# Mutations in a minibinder against a MazZ domain protein

The target is the dATP/dGTP diphosphohydrolase MazZ domain-containing protein from Pseudomonadota.

Target sequence: MRDLGGTVELKSFDLIAHLVRQRAFSLKTFGPGPRTKGVLDHIRKELAEIESDPSDISEWVDVILLALDGAWRAGWEPEAIAEAIEAKQTKNEVRNWPDWRTADPDKAIEHVRSAEKPAAPRLSGNCGGFDG

Starting binder sequence: NPTPEERRARLERIARLRRQLVAGAISSPEIRRLAIEVGRERGQSPEEVARTQAGIAESYDRAAAHLRREIAELEAQL

The predicted pose of the binder on its target:
């Protein structure tokens, strides 16, 4: 992460600092509590906005910010969320995925679940919901 | 058996996860106190405030349980 002293940083984004800032804003604006149903309801509305104009980056970012809001409200500290994002990316990179050229582009592509061979210990401890 | 580098990485991750446990243990009661203050300001019933408090505690307790489980898994691999 680049300089935190207020100097303009053109190429870096401190996700942990952002999460601290976002949590403070969300607590003030939307209040404490899990708010899971409300966050999910808002995400569903933003999905419709994305479908109406997929080139509008602000609608995609709305979903990102809402998902982050839901994550800290589920009890995860900013560092834990950031580490979970990185861990998930790493895990997906080593999974077996079907050839996208044979998949329906309008459907989710699921990883192959037949067998995960241990080669070396994987990063574990991602937020719940991991399949084995 | 893990290599020295793998063992070091696991120990470093355990340390980070333990710091996250401490951070959540601090955050949960602070946010629960805010729920009380907000409830008073908004005229929420005691039952509404209690429900919000319970929801916050449950979320943080579940996240802590996940962290403890991961720590135990890493420790078993040392």
């Amino acid at each position: 992460m680049r300089d935190l002293g207020g100097t303009v940083e053109l190429k870096s984004f401190d996700l942990i600092a952002h999460l601290v800032r976002q949590r403070a804003f969300s607590l003030k604006t939307f209040g404490p509590g899990p708010r899971t149903k409300g966050v999910l309801d808002h995400i569903r509305k933003e999905l419709a906005e994305i479908e109406s104009d997929p080139s509008d980056i602000s609608e995609w970012v709305d979903v990102i910010l809402l998902a982050l809001d839901g994550a800290w409200r589920a009890g995860w500290e900013p560092e834990a969320i950031a580490e979970a994002i990185e861990a998930k990316q790493t895990k997906n990179e080593v999974r077996n995925w079907p050839d996208w050229r044979t998949a329906d582009p309008d459907k989710a592509i699921e990883h192959v679940r037949s067998a995960e061979k241990p080669a070396a210990p994987r990063l574990s401890g991602n937020c719940g919901g991991f399949d084995g | 058996n893990p290599t020295p580098e793998e063992r070091r990485a696991r120990l470093e991750r355990i340390a980070r996860l333990r710091r996250q446990l401490v951070a959540g243990a601090i955050s949960s009661p602070e946010i629960r106190r805010l729920a009380i203050e907000v409830g008073r300001e908004r005229g929420q019933s005691p039952e509404e405030v209690a429900r919000t408090q319970a929801g916050i505690a449950e979320s943080y307790d579940r996240a802590a349980a996940h962290l403890r489980r991961e720590i135990a898994e890493l420790e078993a691999q040392l």

All structures and mutational effects described here come from computational prediction, not from measurement.

## Ala63Leu + Glu73Gln

The binder mutations Ala63Leu + Glu73Gln have a negative predicted effect against the starting design, which remains the reference. In the binder's second helix, Ala63 rests against target Gly75 and Trp76, and leucine reaches no new partner. Position 73 makes no lasting contact in either form.

Elsewhere, binder His66 loses target Trp76, while binder Gln20 leaves target Ala80 and Glu83 for Trp76 and the backbone of Gly75 and Glu77. The extra bulk at 63 may shift how the helices sit, although the two mutations are not separated.

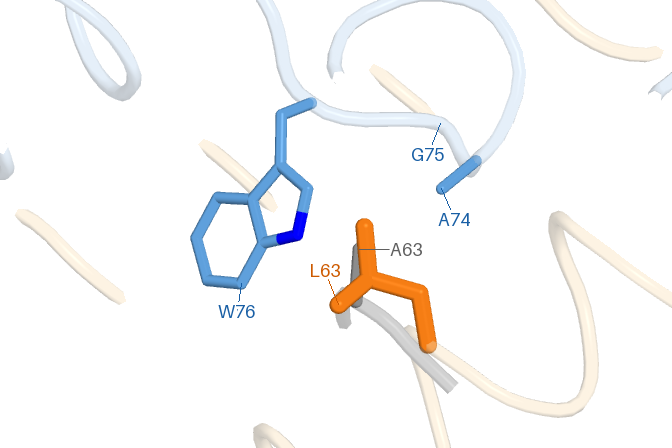
Ala63Leu beside target Ala74, Gly75 and Trp76, with the old side chain in gray, the new one in orange and target residues in blue. In every panel, a dashed line is a polar contact in that particular model; a bond that most other predictions lack is treated as absent in the text.

## Leu34Lys + Tyr60Ile

For Leu34Lys + Tyr60Ile, the predicted effect is strongly negative. In the reference, Leu34 of the binder's first helix meets target Leu27, and Tyr60 of the second lies against target Gly75. The mutant cannot be placed reliably, so its contacts are unknown. A charge beside a leucine could be costly, as could exchanging a flat ring for a branched side chain over glycine.

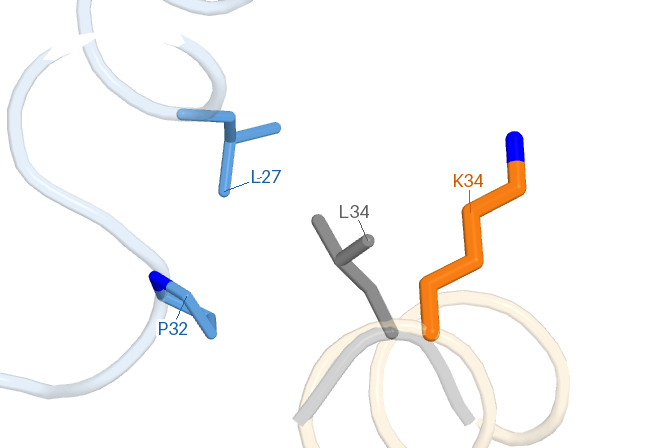
Leu34Lys overlaid on the reference pose, near target Leu27 and Pro32.

## Leu34Phe + His66Phe

Leu34Phe + His66Phe has a positive predicted effect and becomes the reference. Where binder Leu34 touches only target Leu27, phenylalanine spans Leu27, Lys28 and Pro32, although binder Val38 largely loses its contact with that proline. Binder Phe66 keeps the histidine's partner, target Trp76.

Broader nonpolar coverage at 34 is a plausible source of the gain, but a less polar side chain beside the tryptophan may also contribute.

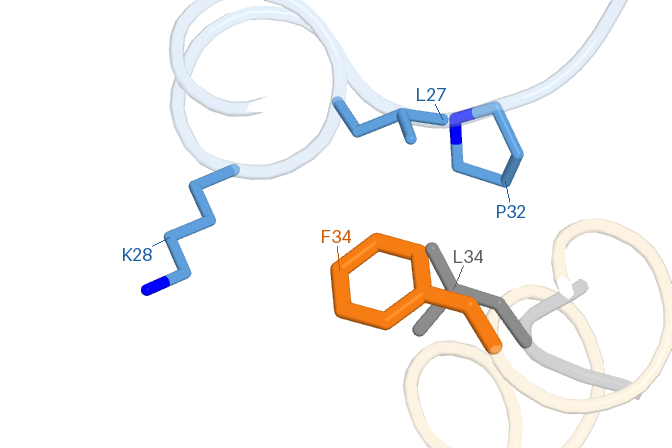
Leu34Phe with target Leu27, Lys28 and Pro32.

## Arg13Lys + Val38Asp

The predicted effect of Arg13Lys + Val38Asp is roughly neutral, and the reference is unchanged. Arg13, in the binder's first helix, forms a salt bridge with target Glu83 that lysine does not maintain. Binder Val38 only grazes target Pro32, and aspartate finds no stable partner. The lost bridge seems dispensable, perhaps because binder Arg16 also pairs with Glu83.

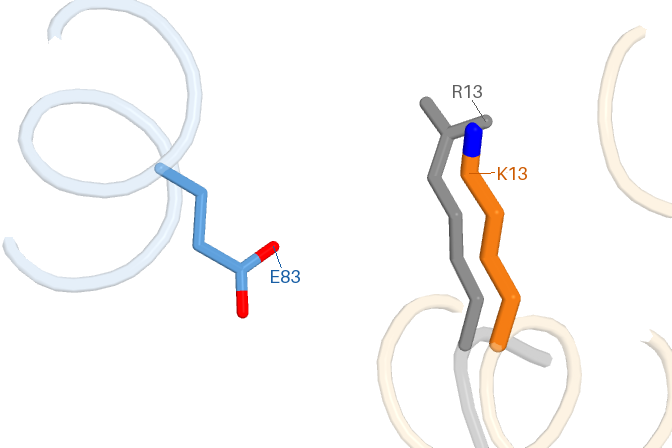
Arg13Lys and target Glu83.

## Ser27Lys + Ser59Trp

Ser27Lys + Ser59Trp is set aside with a large negative predicted effect. Both binder serines make hydrogen bonds in the reference: Ser27, in the first helix, to target Glu77, and Ser59, in the second, to the backbone of target Arg73 while also touching Ala74. No dependable complex emerges for the mutant. Serine bonds at short range, so these much larger replacements may simply lack room.

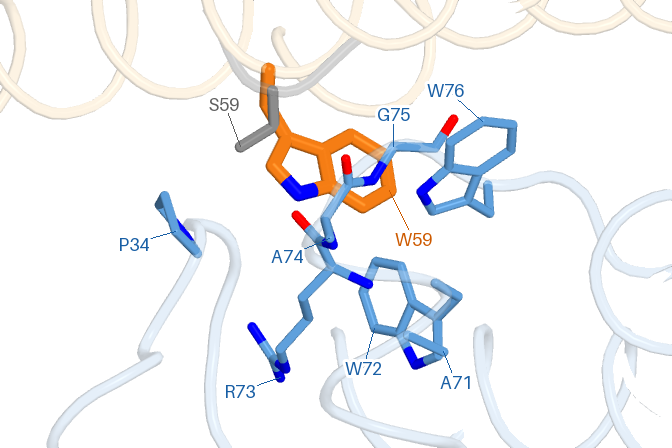
Ser59Trp superimposed on the reference pose, with target Pro34 and the stretch from Ala71 to Trp76.

## Arg13Tyr + Ser27Lys + Ala35Leu

With Arg13Tyr + Ser27Lys + Ala35Leu, the predicted effect is again strongly negative, and the binding mode is unresolved. The mutations remove the arginine that pairs with target Glu83, replace the hydroxyl bonded to target Glu77, and enlarge the alanine that meets target Pro32. Lys27 is common to this mutant and the previous one, which hints that a charge complementary to Glu77 cannot replace the fit of serine.

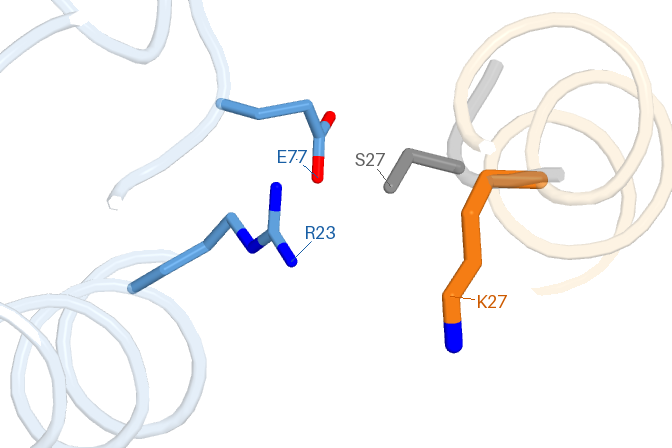
Ser27Lys placed on the reference pose, beside target Arg23 and Glu77.

## Ile56Trp + Ser59Val

The pair Ile56Trp + Ser59Val gives a sharply negative prediction. In the reference, binder Ile56 lies against target Gly33, and binder Ser59 bonds to the target backbone at Arg73. Valine has no side-chain group to make that bond, and tryptophan may crowd the loop around Gly33. Neither explanation can be checked, because the mutant's placement is uncertain.

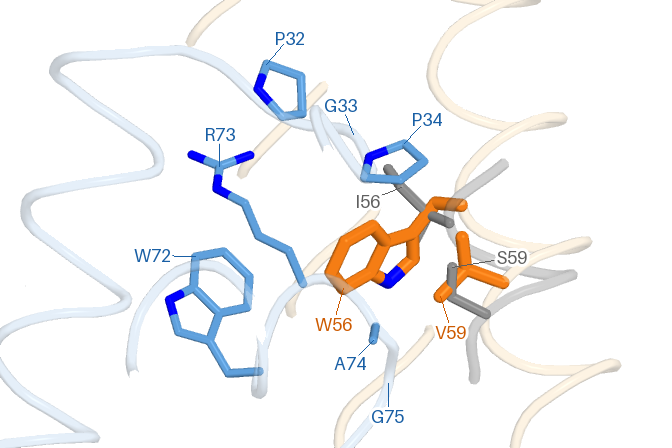
Ile56Trp and Ser59Val with the target segments Pro32 to Pro34 and Trp72 to Gly75.

## Tyr60Phe + Leu67Ile

Tyr60Phe + Leu67Ile has a strongly negative predicted effect and yields no trustworthy pose. Both changes are chemically modest: the binder ring over target Gly75 loses its hydroxyl, and the side chain against target Trp76 branches closer to the backbone. Isoleucine suits a helix less well than leucine, but the reference contacts do not explain so large a loss.

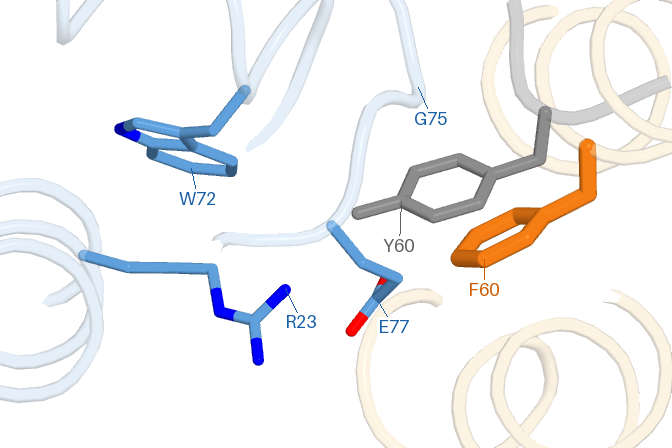
Tyr60Phe overlaid on the reference pose, among target Arg23, Trp72, Gly75 and Glu77.

## Arg16Leu + Gln20Met + Tyr60Asn

For Arg16Leu + Gln20Met + Tyr60Asn, the prediction is heavily negative, with no reliable arrangement of the two chains. In the reference's first helix, Arg16 forms a salt bridge to target Glu83, and Gln20 hydrogen bonds to the same residue while touching target Ala80. Nonpolar replacements would deprive that charge of partners, and asparagine at 60 also removes the ring from target Gly75.

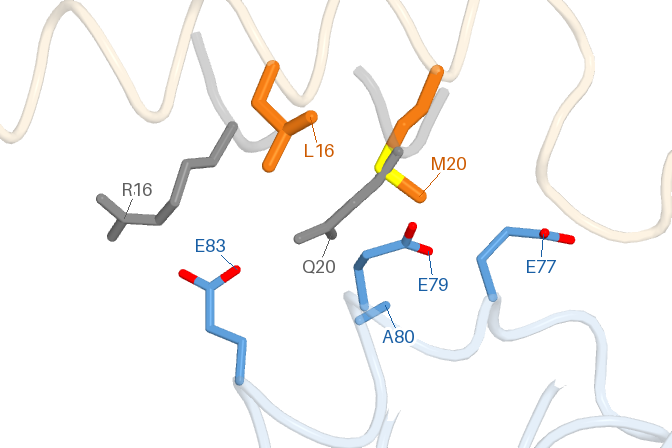
Arg16Leu and Gln20Met set on the reference pose, with target Glu77, Glu79, Ala80 and Glu83.

## Leu17Arg + Leu67Ala

The predicted effect of Leu17Arg + Leu67Ala is large and negative. Binder Leu17 only brushes target Glu83, whereas binder Leu67 sits against target Trp76. Arginine could in principle pair with the glutamate, but there is no credible pose to show it. Alanine may be too short to reach the tryptophan.

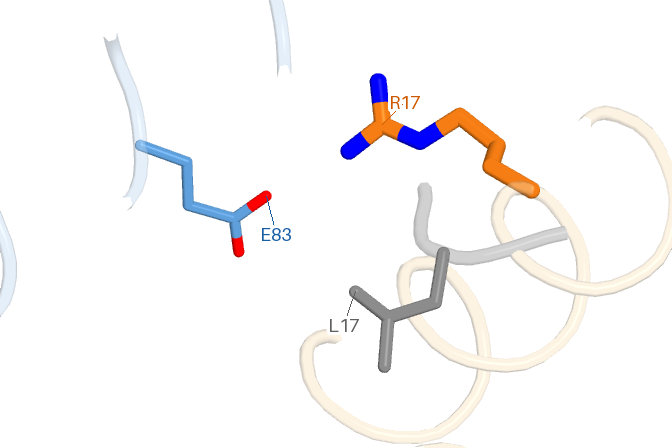
Leu17Arg superimposed on the reference pose, near target Glu83.

## Ile31Ala + Tyr60Ala

Ile31Ala + Tyr60Ala has a strongly negative predicted effect, and here the modelled complex shows what is lost. Position 31, in the binder's first helix, gives up target Leu27 and merely skims Pro32. Binder Ala60 hardly reaches target Gly75. Although binder Val38 regains Pro32, binder Ser59 loses its bond to the target Arg73 backbone. Shortening both side chains appears to weaken the packing of both helices.

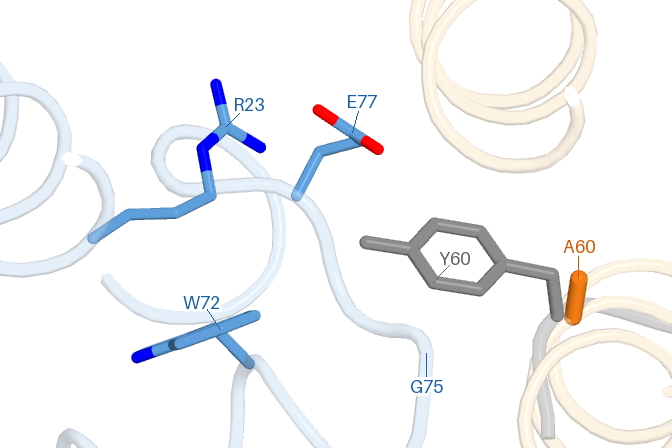
Tyr60Ala with target Arg23, Trp72, Gly75 and Glu77.

## Ala23Ser + Ser27Ala + Phe66Met

Ala23Ser + Ser27Ala + Phe66Met carries a large negative predicted effect and leaves the pose in doubt. In the reference, binder Ala23 touches target Glu77, binder Ser27 hydrogen bonds to it, and binder Phe66 meets target Trp76. Alanine at 27 cannot make that bond, which suggests that small size alone is not enough there, although the other two mutations may share the cost.

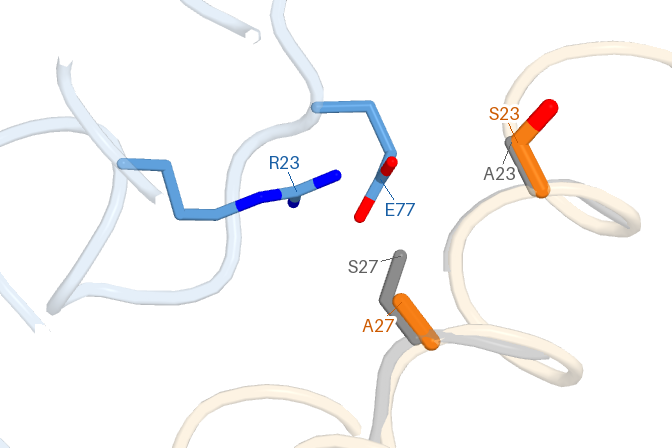
Ala23Ser and Ser27Ala overlaid on the reference pose, beside target Arg23 and Glu77.

## Gln20His + Ser59Asn

For Gln20His + Ser59Asn, the predicted effect is positive, and both mutations join Phe34 and Phe66 in the reference. Binder His20 preserves the hydrogen bond to target Glu83 and the contact with Ala80, and adds Glu79. Binder Asn59, like serine, bonds to the target Arg73 backbone and touches Ala74.

Target Pro32 also gains contacts from binder Ile31 and Ile56, the latter leaving Gly33. The benefit may come from added packing with the hydrogen bonds intact, though it cannot be assigned to either mutation.

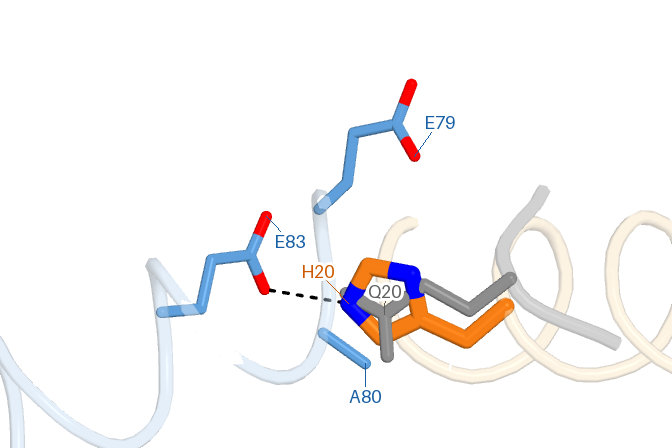
Gln20His with target Glu79, Ala80 and Glu83.

## Ser27Trp + Tyr60Asn + Leu67Trp

The predicted effect of Ser27Trp + Tyr60Asn + Leu67Trp is strongly negative, and no convincing complex forms in the model. Bulky indole rings replace the serine bonded to target Glu77 and the leucine beside target Trp76, while target Gly75 loses its covering tyrosine. Crowding and lost contacts could both contribute.

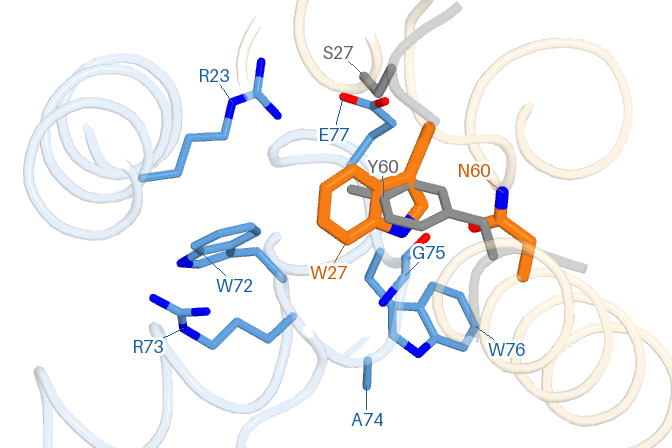
Ser27Trp and Tyr60Asn with target Arg23 and the stretch from Trp72 to Glu77.

## Ile31Val + Tyr60His

Ile31Val + Tyr60His is sharply negative in the prediction. Binder Ile31 touches target Leu27 and Pro32, but valine, one carbon smaller, holds neither steadily. Binder His60 still lies against target Gly75. The visible loss is therefore at 31, though histidine may also be an imperfect substitute for tyrosine.

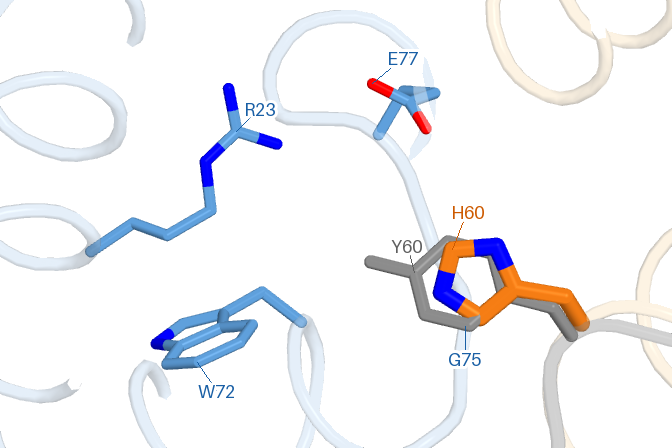
Tyr60His among target Arg23, Trp72, Gly75 and Glu77.

## Arg16Gly + Ser27Phe + Phe34Leu

Together, Arg16Gly + Ser27Phe + Phe34Leu have a large negative predicted effect. The binder loses the salt bridge from 16 to target Glu83 and the hydrogen bond from 27 to target Glu77. Leucine at 34 keeps target Leu27 but gives up Lys28 and Pro32. Binder Ile31 also loses both its partners, although binder Val38 returns to Pro32. The damage appears to be spread along the first helix.

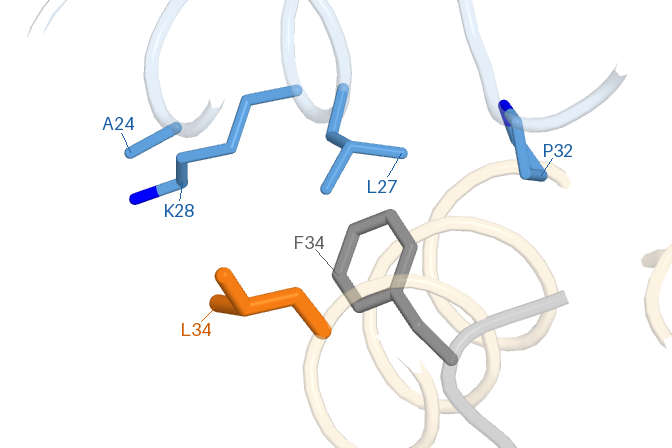
Phe34Leu with target Ala24, Leu27, Lys28 and Pro32.

## Tyr60Leu + Leu67Thr

With Tyr60Leu + Leu67Thr, the predicted effect is heavily negative, and the new contacts cannot be read with confidence. Leucine lacks the flat face that binder Tyr60 presents to target Gly75. Threonine is shorter than the leucine beside target Trp76 and less suited to a helix. Either change might unseat the second helix.

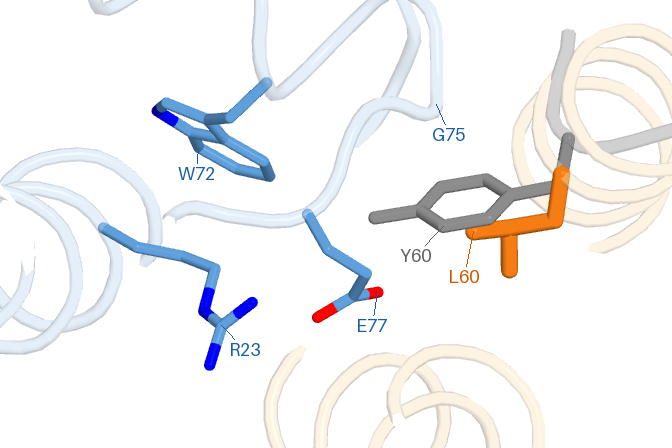
Tyr60Leu near target Arg23, Trp72, Gly75 and Glu77.

## Gly24Phe + Ala35Glu + Tyr60Phe

Gly24Phe + Ala35Glu + Tyr60Phe gives a strongly negative prediction without a settled pose. Binder Gly24 just brushes target Glu77, where a ring may not fit, and glutamate at 35 brings a charge to a nonpolar contact with target Pro32. As in Tyr60Phe + Leu67Ile, the tyrosine hydroxyl is missing, which hints at a role for it without isolating one.

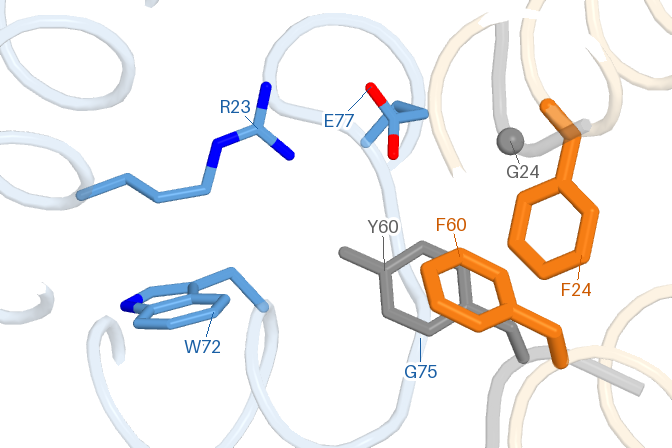
Gly24Phe and Tyr60Phe placed on the reference pose, with target Arg23, Trp72, Gly75 and Glu77.

## His20Gln + Phe66Ile + Leu67Gln

The predicted effect of His20Gln + Phe66Ile + Leu67Gln is positive, and this mutant becomes the reference. The restored binder Gln20 keeps the histidine's contacts with target Glu79, Ala80 and Glu83, so the ring is not needed for them. Binder Ile66 and Gln67 both remain against target Trp76, which accepts a nonaromatic neighbor at 66 and a polar one at 67.

Binder Arg19 gains a salt bridge to target Glu79. That bridge may account for the improvement, but the contacts do not show which mutation brings it about.

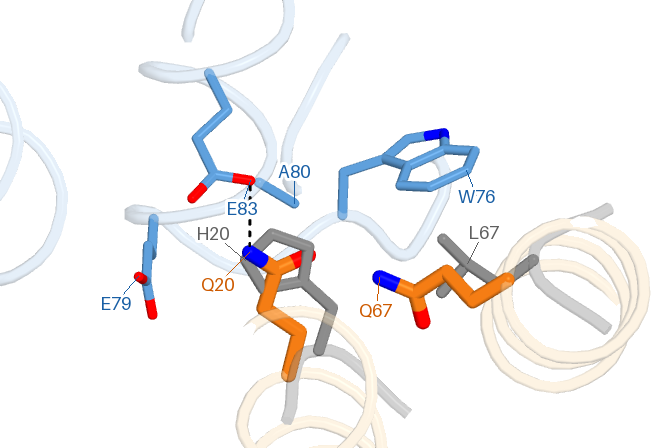
His20Gln and Leu67Gln with target Trp76, Glu79, Ala80 and Glu83.

## The final design and what the target favors

This last mutant is the best design overall, with a strongly positive predicted effect relative to the start. It carries Leu34Phe + Ser59Asn + His66Ile + Leu67Gln, and its interface is modelled with confidence.

Final binder sequence: NPTPEERRARLERIARLRRQLVAGAISSPEIRRFAIEVGRERGQSPEEVARTQAGIAENYDRAAAIQRREIAELEAQL

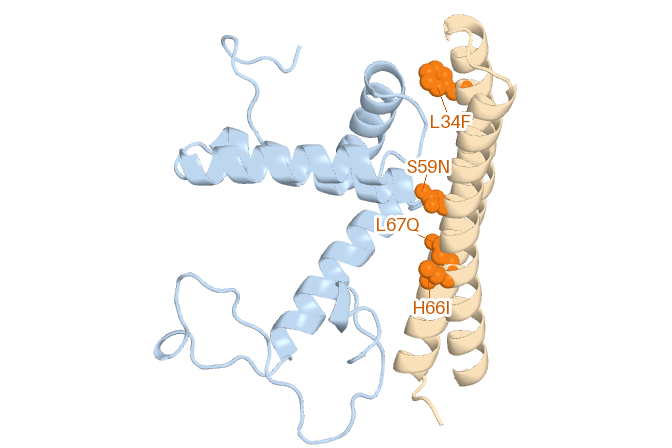
The whole final complex, with the target in pale blue, the binder in pale orange and the side chains that differ from the start as orange spheres.

Along the binder's first helix, the predictions favor polar partners for the target's glutamates. Arg16 and Gln20 engage target Glu83, and Arg19 pairs with target Glu79, while the bridge from Arg13 seems optional. Binder Ala23 rests on target Glu77, and binder Ser27 bonds to both that residue and target Arg23. Around target Leu27 and Pro32 the preference turns nonpolar, and is met by binder Ile31, Phe34, a small Ala35 and, from the second helix, Ile56.

Across the target stretch from Arg73 to Trp76, the predictions favor a compact hydrogen bond donor such as asparagine at binder position 59, tyrosine at 60 and alanine at 63. Positions 66 and 67 allow more variety, with isoleucine and glutamine against the tryptophan in the best design.

The predictions disfavor replacing binder Tyr60 or Ser27, shortening Ile31, placing charge at 34 or 35, and putting bulky side chains at 56, 59 or 63. Every mutant that alters Tyr60 or Ser27 is strongly negative, making these the best-supported cautions, though each such change comes with at least one other mutation.